# Antibody mutations against the sulfurtransferase subunit TusB

Our target was the sulfurtransferase complex subunit TusB, from Marinobacteraceae.

Target sequence (residues named without a prefix): MSCLHILNKAPGEPRFDACLSGLTHGDTLLLIENAVIAVVHNTTDWPEGVKLNVLLDDLEARGLKDAAVGKAWLSVDYPGFVTLTTESEKVVCW

Starting antibody Fv (heavy chain H: and light chain L:, each numbered sequentially): VH: QVQLVQSGAEVKKPGASVKVSCKASGYTFTYDYIHWVRQAPGQGLEWMGRIDLFSGNTKYAPRLQDRVTMTRDTSTSTVYMELSSLRSEDTAVYYCARYNVPYTSREPSTDYWGQGTTVTVSS VL: DVVMTQSPLSLPVTLGQPASISCKSSQSLLGLFGMTLLNWFQQRPGQSPRRLIYKASDRDSGVPDRFSGSGSGTDFTLKISRVEAEDVGVYYCMQHVKILQTFGQGTRLEIK

In silico complex, binder last:
Amino acid sequence: MSCLHILNKAPGEPRFDACLSGLTHGDTLLLIENAVIAVVHNTTDWPEGVKLNVLLDDLEARGLKDAAVGKAWLSVDYPGFVTLTTESEKVVCW
Amino acid sequence: QVQLVQSGAEVKKPGASVKVSCKASGYTFTYDYIHWVRQAPGQGLEWMGRIDLFSGNTKYAPRLQDRVTMTRDTSTSTVYMELSSLRSEDTAVYYCARYNVPYTSREPSTDYWGQGTTVTVSS
Amino acid sequence: DVVMTQSPLSLPVTLGQPASISCKSSQSLLGLFGMTLLNWFQQRPGQSPRRLIYKASDRDSGVPDRFSGSGSGTDFTLKISRVEAEDVGVYYCMQHVKILQTFGQGTRLEIK
């Protein structure tokens, strides 16, 4: 029952917290758009056993590529995003 | 360089179980899947299932679901496939493989396959 | 299950001549953003399989450009523009539009 969660809400928005509450072991998270700022803001305890991914284009668009270096997030491009959707049984957008 | 090295050939009787190992060398477990694919003599490839190296979660082919178990040991970078209640039809070469599509255009696309493990089931 | 049907199952070819292998799926392999979720594998005699093509038409690293893939929806083709001796083996298409992955029956390529 692996689920890909796509989150475009930044920390502090209601759907950000709702997404966190929906993450379970074996799930995959992909941050897009403004949600990518969560990579550099260490205010979130991410659930154990969740794959952490971030859209590279959205990091670059916000000047966050360098600040994200050494973080536990896997950067993916648009083809990589498609690959993530094929690896999960369900996809949920927040 | 990445290699998947499998355990050696096995001869089993009907009703027994077999456990095949697949050790990744030159490769740190990441957000990857290891697939198991088998090939009966003179036959094509049959997908058996996959294991998520990060979470340990599995998905099995429905025809094998009752008899197959896949596990991993992250400390040794090793994946295991166990098939129980063996039948003569389970005689095959068993492969472990990693063939995900790249997550970025900057990494080279390639797959990795173990050398295969021959399992022979005979009375 | 998504059924993958290859033709021909046996393909004798003269060295230096083109070869063409067909693969048809029981349902569309079109994924999100227009990507086609089809792989082609080669298995040389006595060896493990090796991926040649992913996304129906993209060659893996190190695969010679004489190999090309095409097709969309349910109909796909692998072409070898000039067959060489090392191309002998069995070729498989595989879909991964579903988590449950399925292969075609294989096409055995032999030199006449």

Every structure and binding effect here was a computed prediction, presumably a reasonable guess, and none was measured.

## 1. L:F33L

We began in CDR-L1, where L:F33 rested against the target's helical residues F81 and V82. Leucine, by the prediction, probably left the antibody binding less tightly, so the start remained the running best. The variant could not be placed reliably on the target. Perhaps leucine, though still hydrophobic, could not cover this patch as a broad aromatic ring did.

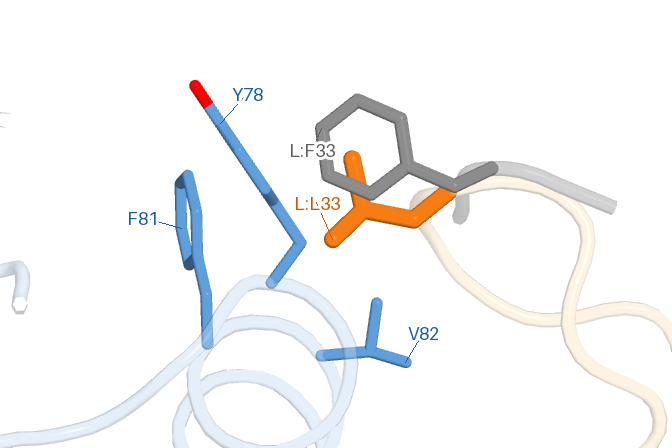
L:F33L laid onto the earlier pose, with the old side chain gray, the new one orange, and target Y78, F81 and V82 blue. Dashes in these pictures mark polar contacts in a single prediction; only those that persist from model to model count as bonds in the text.

## 2. H:V101I+L:M35V

H:V101, in CDR-H3, grazed target T83, while L:M35, in CDR-L1, lay against P79 and V82. Predicted engagement by the double mutant persisted about unchanged, and neither mutation was kept. The isoleucine settled onto T83, but the shorter valine reached only V82. A small gain may have offset a small loss, or neither mattered much.

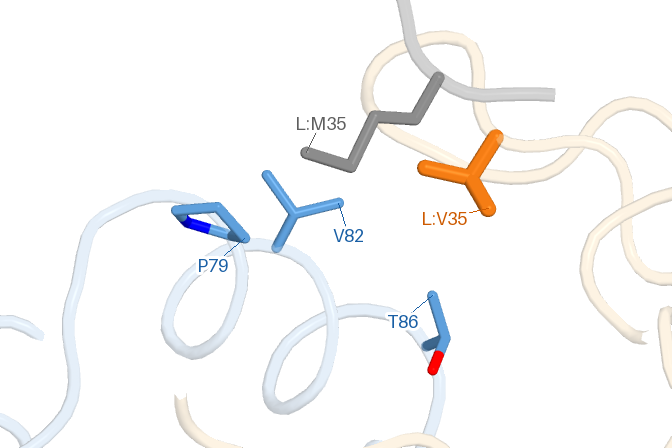
L:M35V beside target P79, V82 and T86.

## 3. H:S55E

In CDR-H2, H:S55 sat against target H25 and hydrogen-bonded to it through the backbone. Glutamate yielded a binder expected to grip far less firmly than the running best, and it was dropped. No trustworthy pose emerged, but I suspect a long, charged side chain did not fit where the loop came so close.

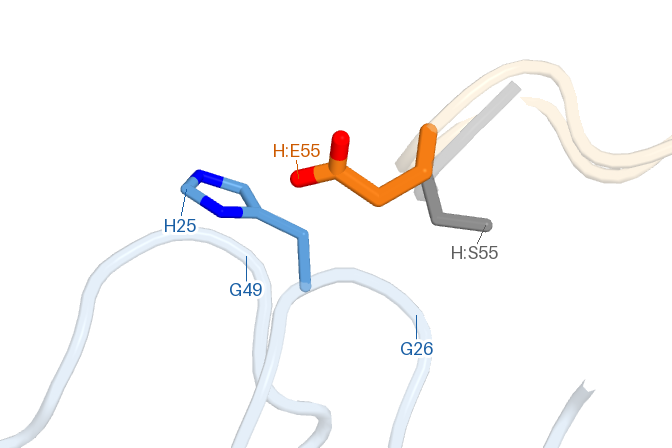
H:S55E near target H25, G26 and G49.

## 4. H:S55T

The same serine, with its contact to target H25, next became threonine. Against the target, this made for a far worse predicted binder, so serine stayed. Again the placement was uncertain. Threonine keeps the hydroxyl and adds only a methyl branch, so the two replacements together suggested a shortage of room.

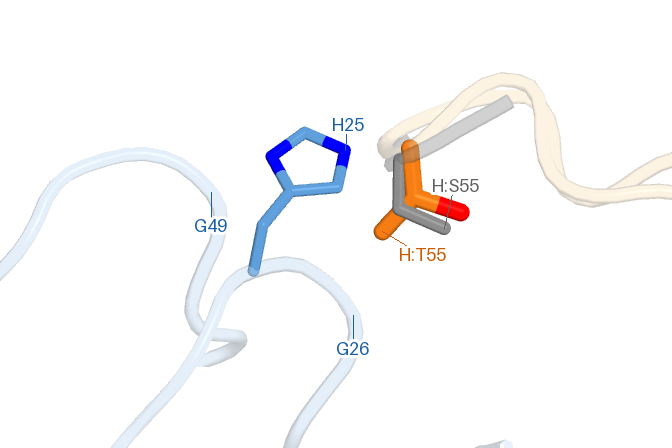
H:S55T with target H25, G26 and G49.

## 5. H:Y103F+H:T104K

In CDR-H3, H:Y103 nestled among target L74, V76, G80, T83, L84 and E87, hydrogen-bonding to E87 and pairing backbones with D77. H:T104 brushed S75, V76 and D77. My guess from the prediction was that this pair greatly weakened binding, and it went no further.

There was no dependable complex to inspect. Losing the tyrosine hydroxyl could have cost the bond to E87, or the long lysine could have disturbed the loop, but neither mutation was tried alone.

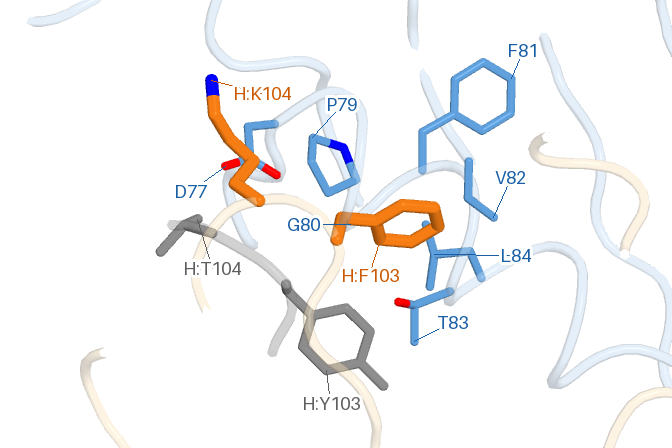
H:Y103F+H:T104K laid onto the earlier pose, near target D77, G80, T83 and L84.

## 6. L:V97L

L:V97, in CDR-L3, had no consistent contact with the target. The leucine variant, modelled in the complex, was seemingly a stronger binder and became the running best. The new residue only skimmed target T86, which hardly explained the gain. An effect on the loop's shape was one possibility.

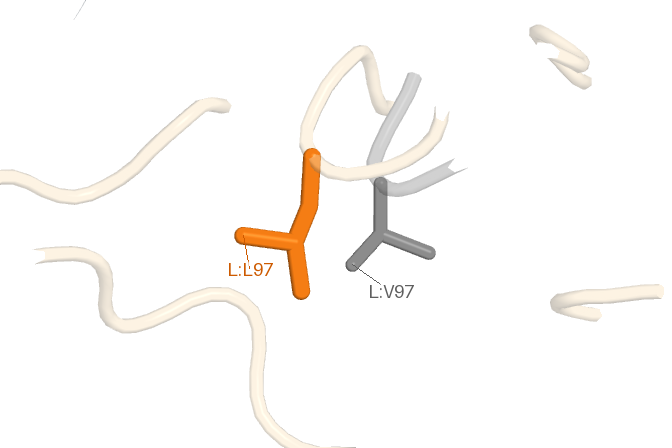
L:V97L, with no target residue close enough to be drawn.

## 7. H:Y31W

H:Y31, in CDR-H1, lay against K51 and L74 on the target's strands. It made a backbone hydrogen bond to K51 and also bonded to the backbone of L52. Tryptophan probably left the antibody binding far less tightly, going by the prediction, and was discarded.

The larger ring touched K51, L52, W73 and L74, but both hydrogen bonds disappeared, and L:I99 lost contact with target S88. Broader packing apparently could not replace well-placed polar contacts.

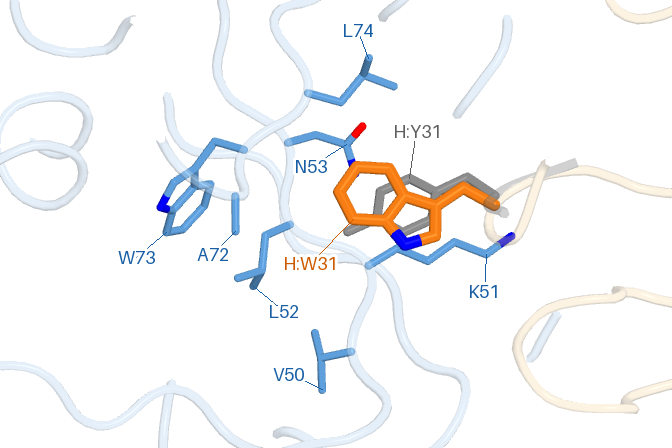
H:Y31W among target K51, L52, W73 and L74.

## 8. H:Y31H+H:S105D

This design changed the same tyrosine, with its bonds to target K51 and L52, along with CDR-H3's H:S105, whose backbone bonded to D77. Computed engagement waned sharply, and the running best stood.

The binding arrangement was unresolved. Histidine may have been too short to reach L52, and aspartate may have been repelled by D77, but their contributions could not be separated.

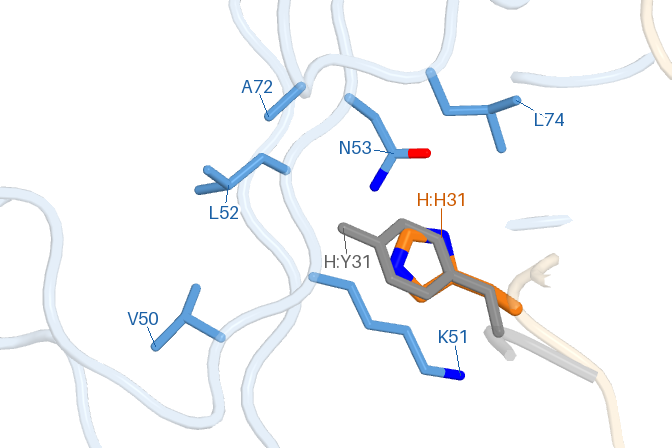
H:Y31H laid onto the earlier pose, beside target K51, L52 and L74.

## 9. L:L37I+L:H96S

Both positions faced target T86: L:L37 in CDR-L1 leaned on it, and L:H96 in CDR-L3 just reached it. The pair yielded a binder predicted to grip more firmly than the running best, so both joined L:V97L.

Isoleucine kept the packing on T86, and serine kept the glancing touch. Elsewhere, L:L32 gained contact with target F81. Perhaps the altered side chains let the light-chain loops settle better on the helix, though neither mutation could take the credit alone.

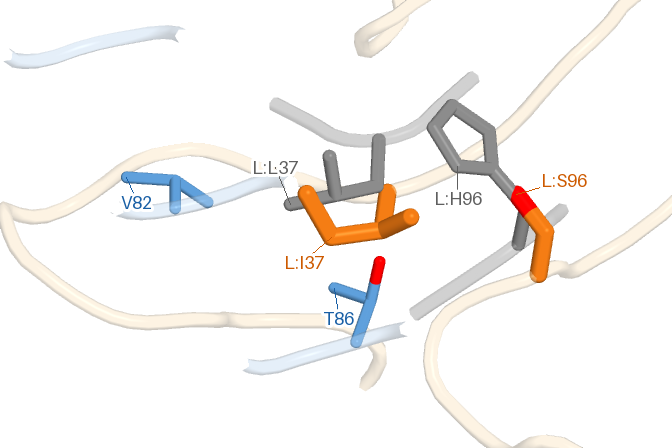
L:L37I+L:H96S near target V82 and T86.

## 10. H:Y33K

In the running best, CDR-H1's H:Y33 hydrogen-bonded to target K51 and rested on E87. Lysine made for a far worse binder in the prediction and was not kept.

It formed a salt bridge with E87, but also put a positive charge beside K51. Meanwhile H:Y31 lost its backbone bond to K51, H:R50 its bond to the E87 backbone, and H:S55 its packing on target H25. Repulsion and the missing ring plausibly unsettled the whole network. A new charge has to suit all its neighbours.

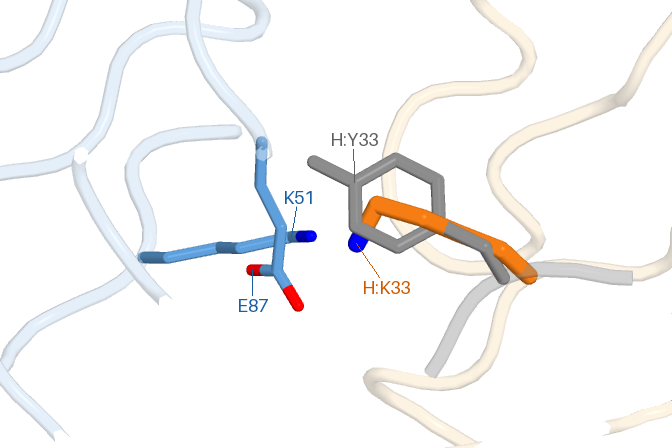
H:Y33K with target K51 and E87.

## 11. L:I37Q

Back in CDR-L1, the isoleucine lying against target T86 became glutamine. My guess, from the modelling, was that binding was essentially unchanged, and isoleucine stayed. Glutamine met T86 too, as leucine had, so this contact seemed to accept polar and hydrophobic side chains alike.

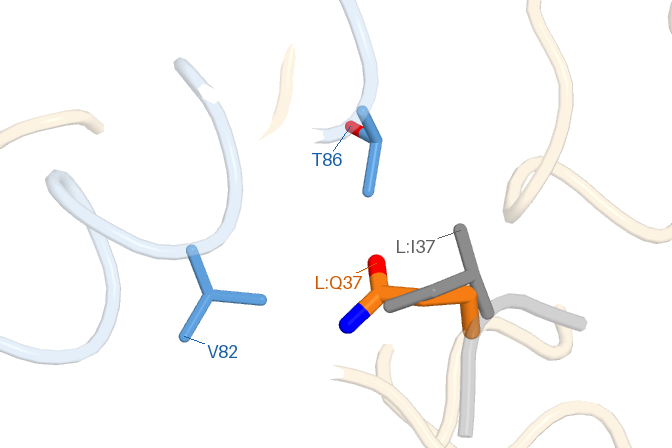
L:I37Q beside target V82 and T86.

## 12. H:Y31P

Here proline replaced the tyrosine that touched target K51 and L74 and bonded to K51 and L52. Modelled with the target, the variant was seemingly a much weaker binder and was set aside.

It found no convincing position. Proline lacks tyrosine's aromatic ring and hydroxyl, and it constrains the backbone. Like tryptophan and histidine, it presumably could not reproduce tyrosine's combination of reach and bonding geometry.

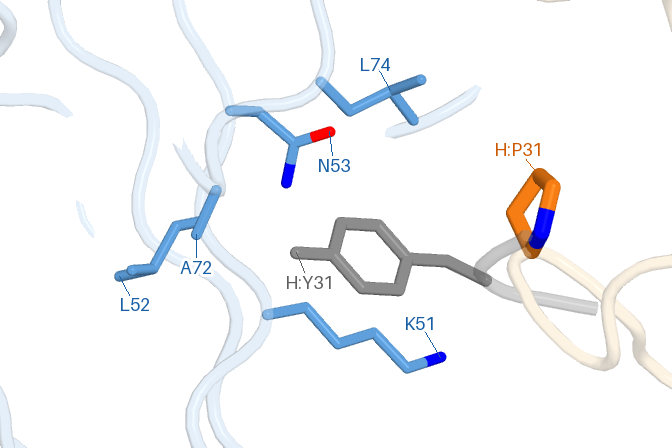
H:Y31P near target K51, L52 and L74.

## 13. H:K59G

H:K59, in CDR-H2, formed a salt bridge with target E89. Glycine probably left binding far looser, according to the prediction, so lysine was retained. The new contacts were too uncertain to read. Losing the charge pair was the simplest explanation, although glycine could also have made the backbone too flexible.

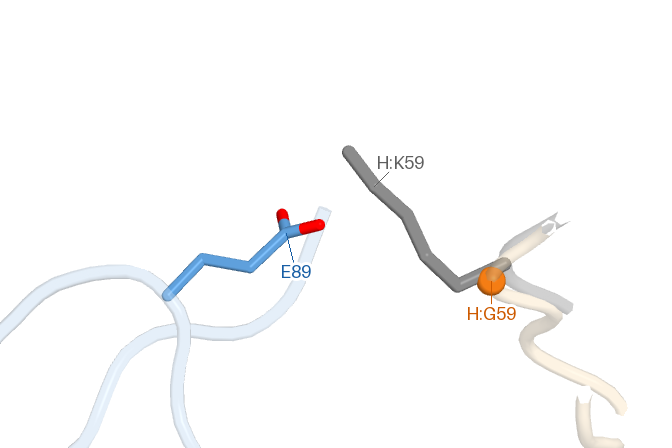
H:K59G with target E89.

## 14. H:N57Q

Also in CDR-H2, H:N57 made only faint contact with target M1, H25 and G26. Predicted engagement by the glutamine variant stayed much the same, and the running best was unchanged.

Glutamine nevertheless bonded to the H25 backbone and lay against G26, while L:K55 gained a hydrogen bond to target T83. Such bonds may have done little more than replace bonds to water.

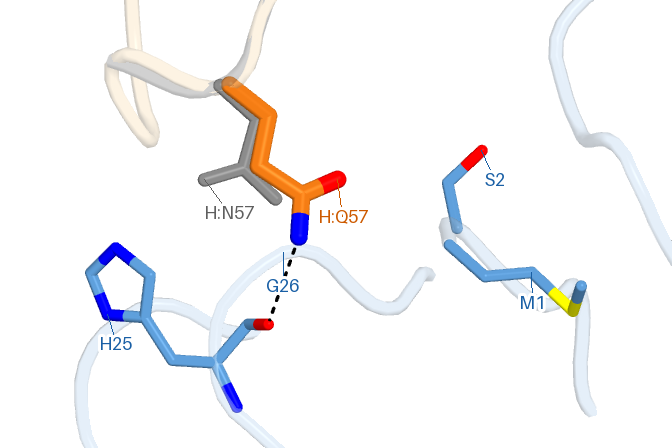
H:N57Q near target M1, S2, H25 and G26.

## 15. L:K55F

L:K55, in CDR-L2, hydrogen-bonded to the backbone of target P79. Phenylalanine yielded a binder expected to grip more firmly than the running best, and it was carried forward.

The hydrogen bond gave way to a ring resting on P79. Aromatic rings pair well with proline, and this contact was plausibly worth more than a bond from a flexible, well-hydrated lysine.

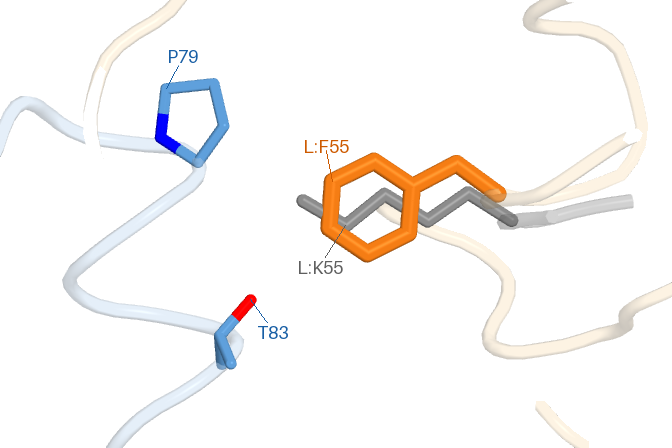
L:K55F beside target P79 and T83.

## What the predictions favored

The best design overall was L:L37I+L:K55F+L:H96S+L:V97L. It had a confidently modelled interface and was predicted to bind far better than the start.

Its sequence: VH: QVQLVQSGAEVKKPGASVKVSCKASGYTFTYDYIHWVRQAPGQGLEWMGRIDLFSGNTKYAPRLQDRVTMTRDTSTSTVYMELSSLRSEDTAVYYCARYNVPYTSREPSTDYWGQGTTVTVSS VL: DVVMTQSPLSLPVTLGQPASISCKSSQSLLGLFGMTILNWFQQRPGQSPRRLIYFASDRDSGVPDRFSGSGSGTDFTLKISRVEAEDVGVYYCMQSLKILQTFGQGTRLEIK

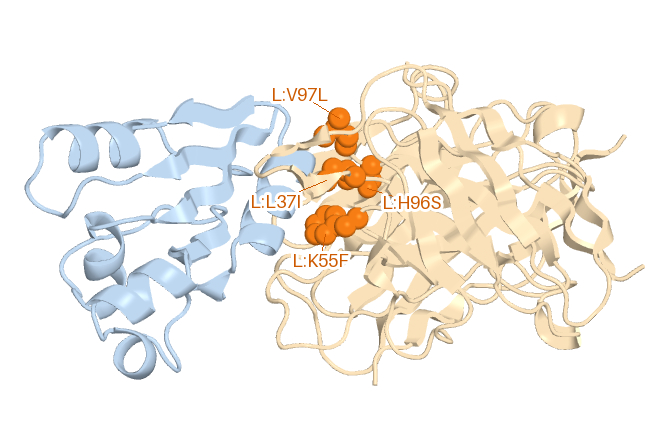
The whole final complex, with the target pale blue, the binder pale orange, and side chains that differ from the start as orange spheres.

On the heavy chain, the predictions favored preserving a precise polar network. That meant tyrosines at H:31 and H:33 around target K51, a small serine at H:55 against target H25, and lysine at H:59 opposite E89. H:Y103 also looked central, although it was changed only in a pair. H:D52 formed a salt bridge with K51, H:R50 bonded to the E87 backbone, and H:F54 covered G49 to K51, but these three were never varied.

On the light chain, they favored hydrophobic cover along the target's helix, with phenylalanine at L:33 over Y78, F81 and V82, and at L:55 over P79. Leucine was preferred at L:97, and serine at L:96 did well alongside either isoleucine or glutamine at L:37.

They argued against enlarging H:S55, replacing H:Y31, trading the L:F33 ring for leucine, stripping the side chain from H:K59, or putting a positive charge beside target K51. Extra contacts were no bargain when they came at the cost of the heavy chain's existing hydrogen bonds.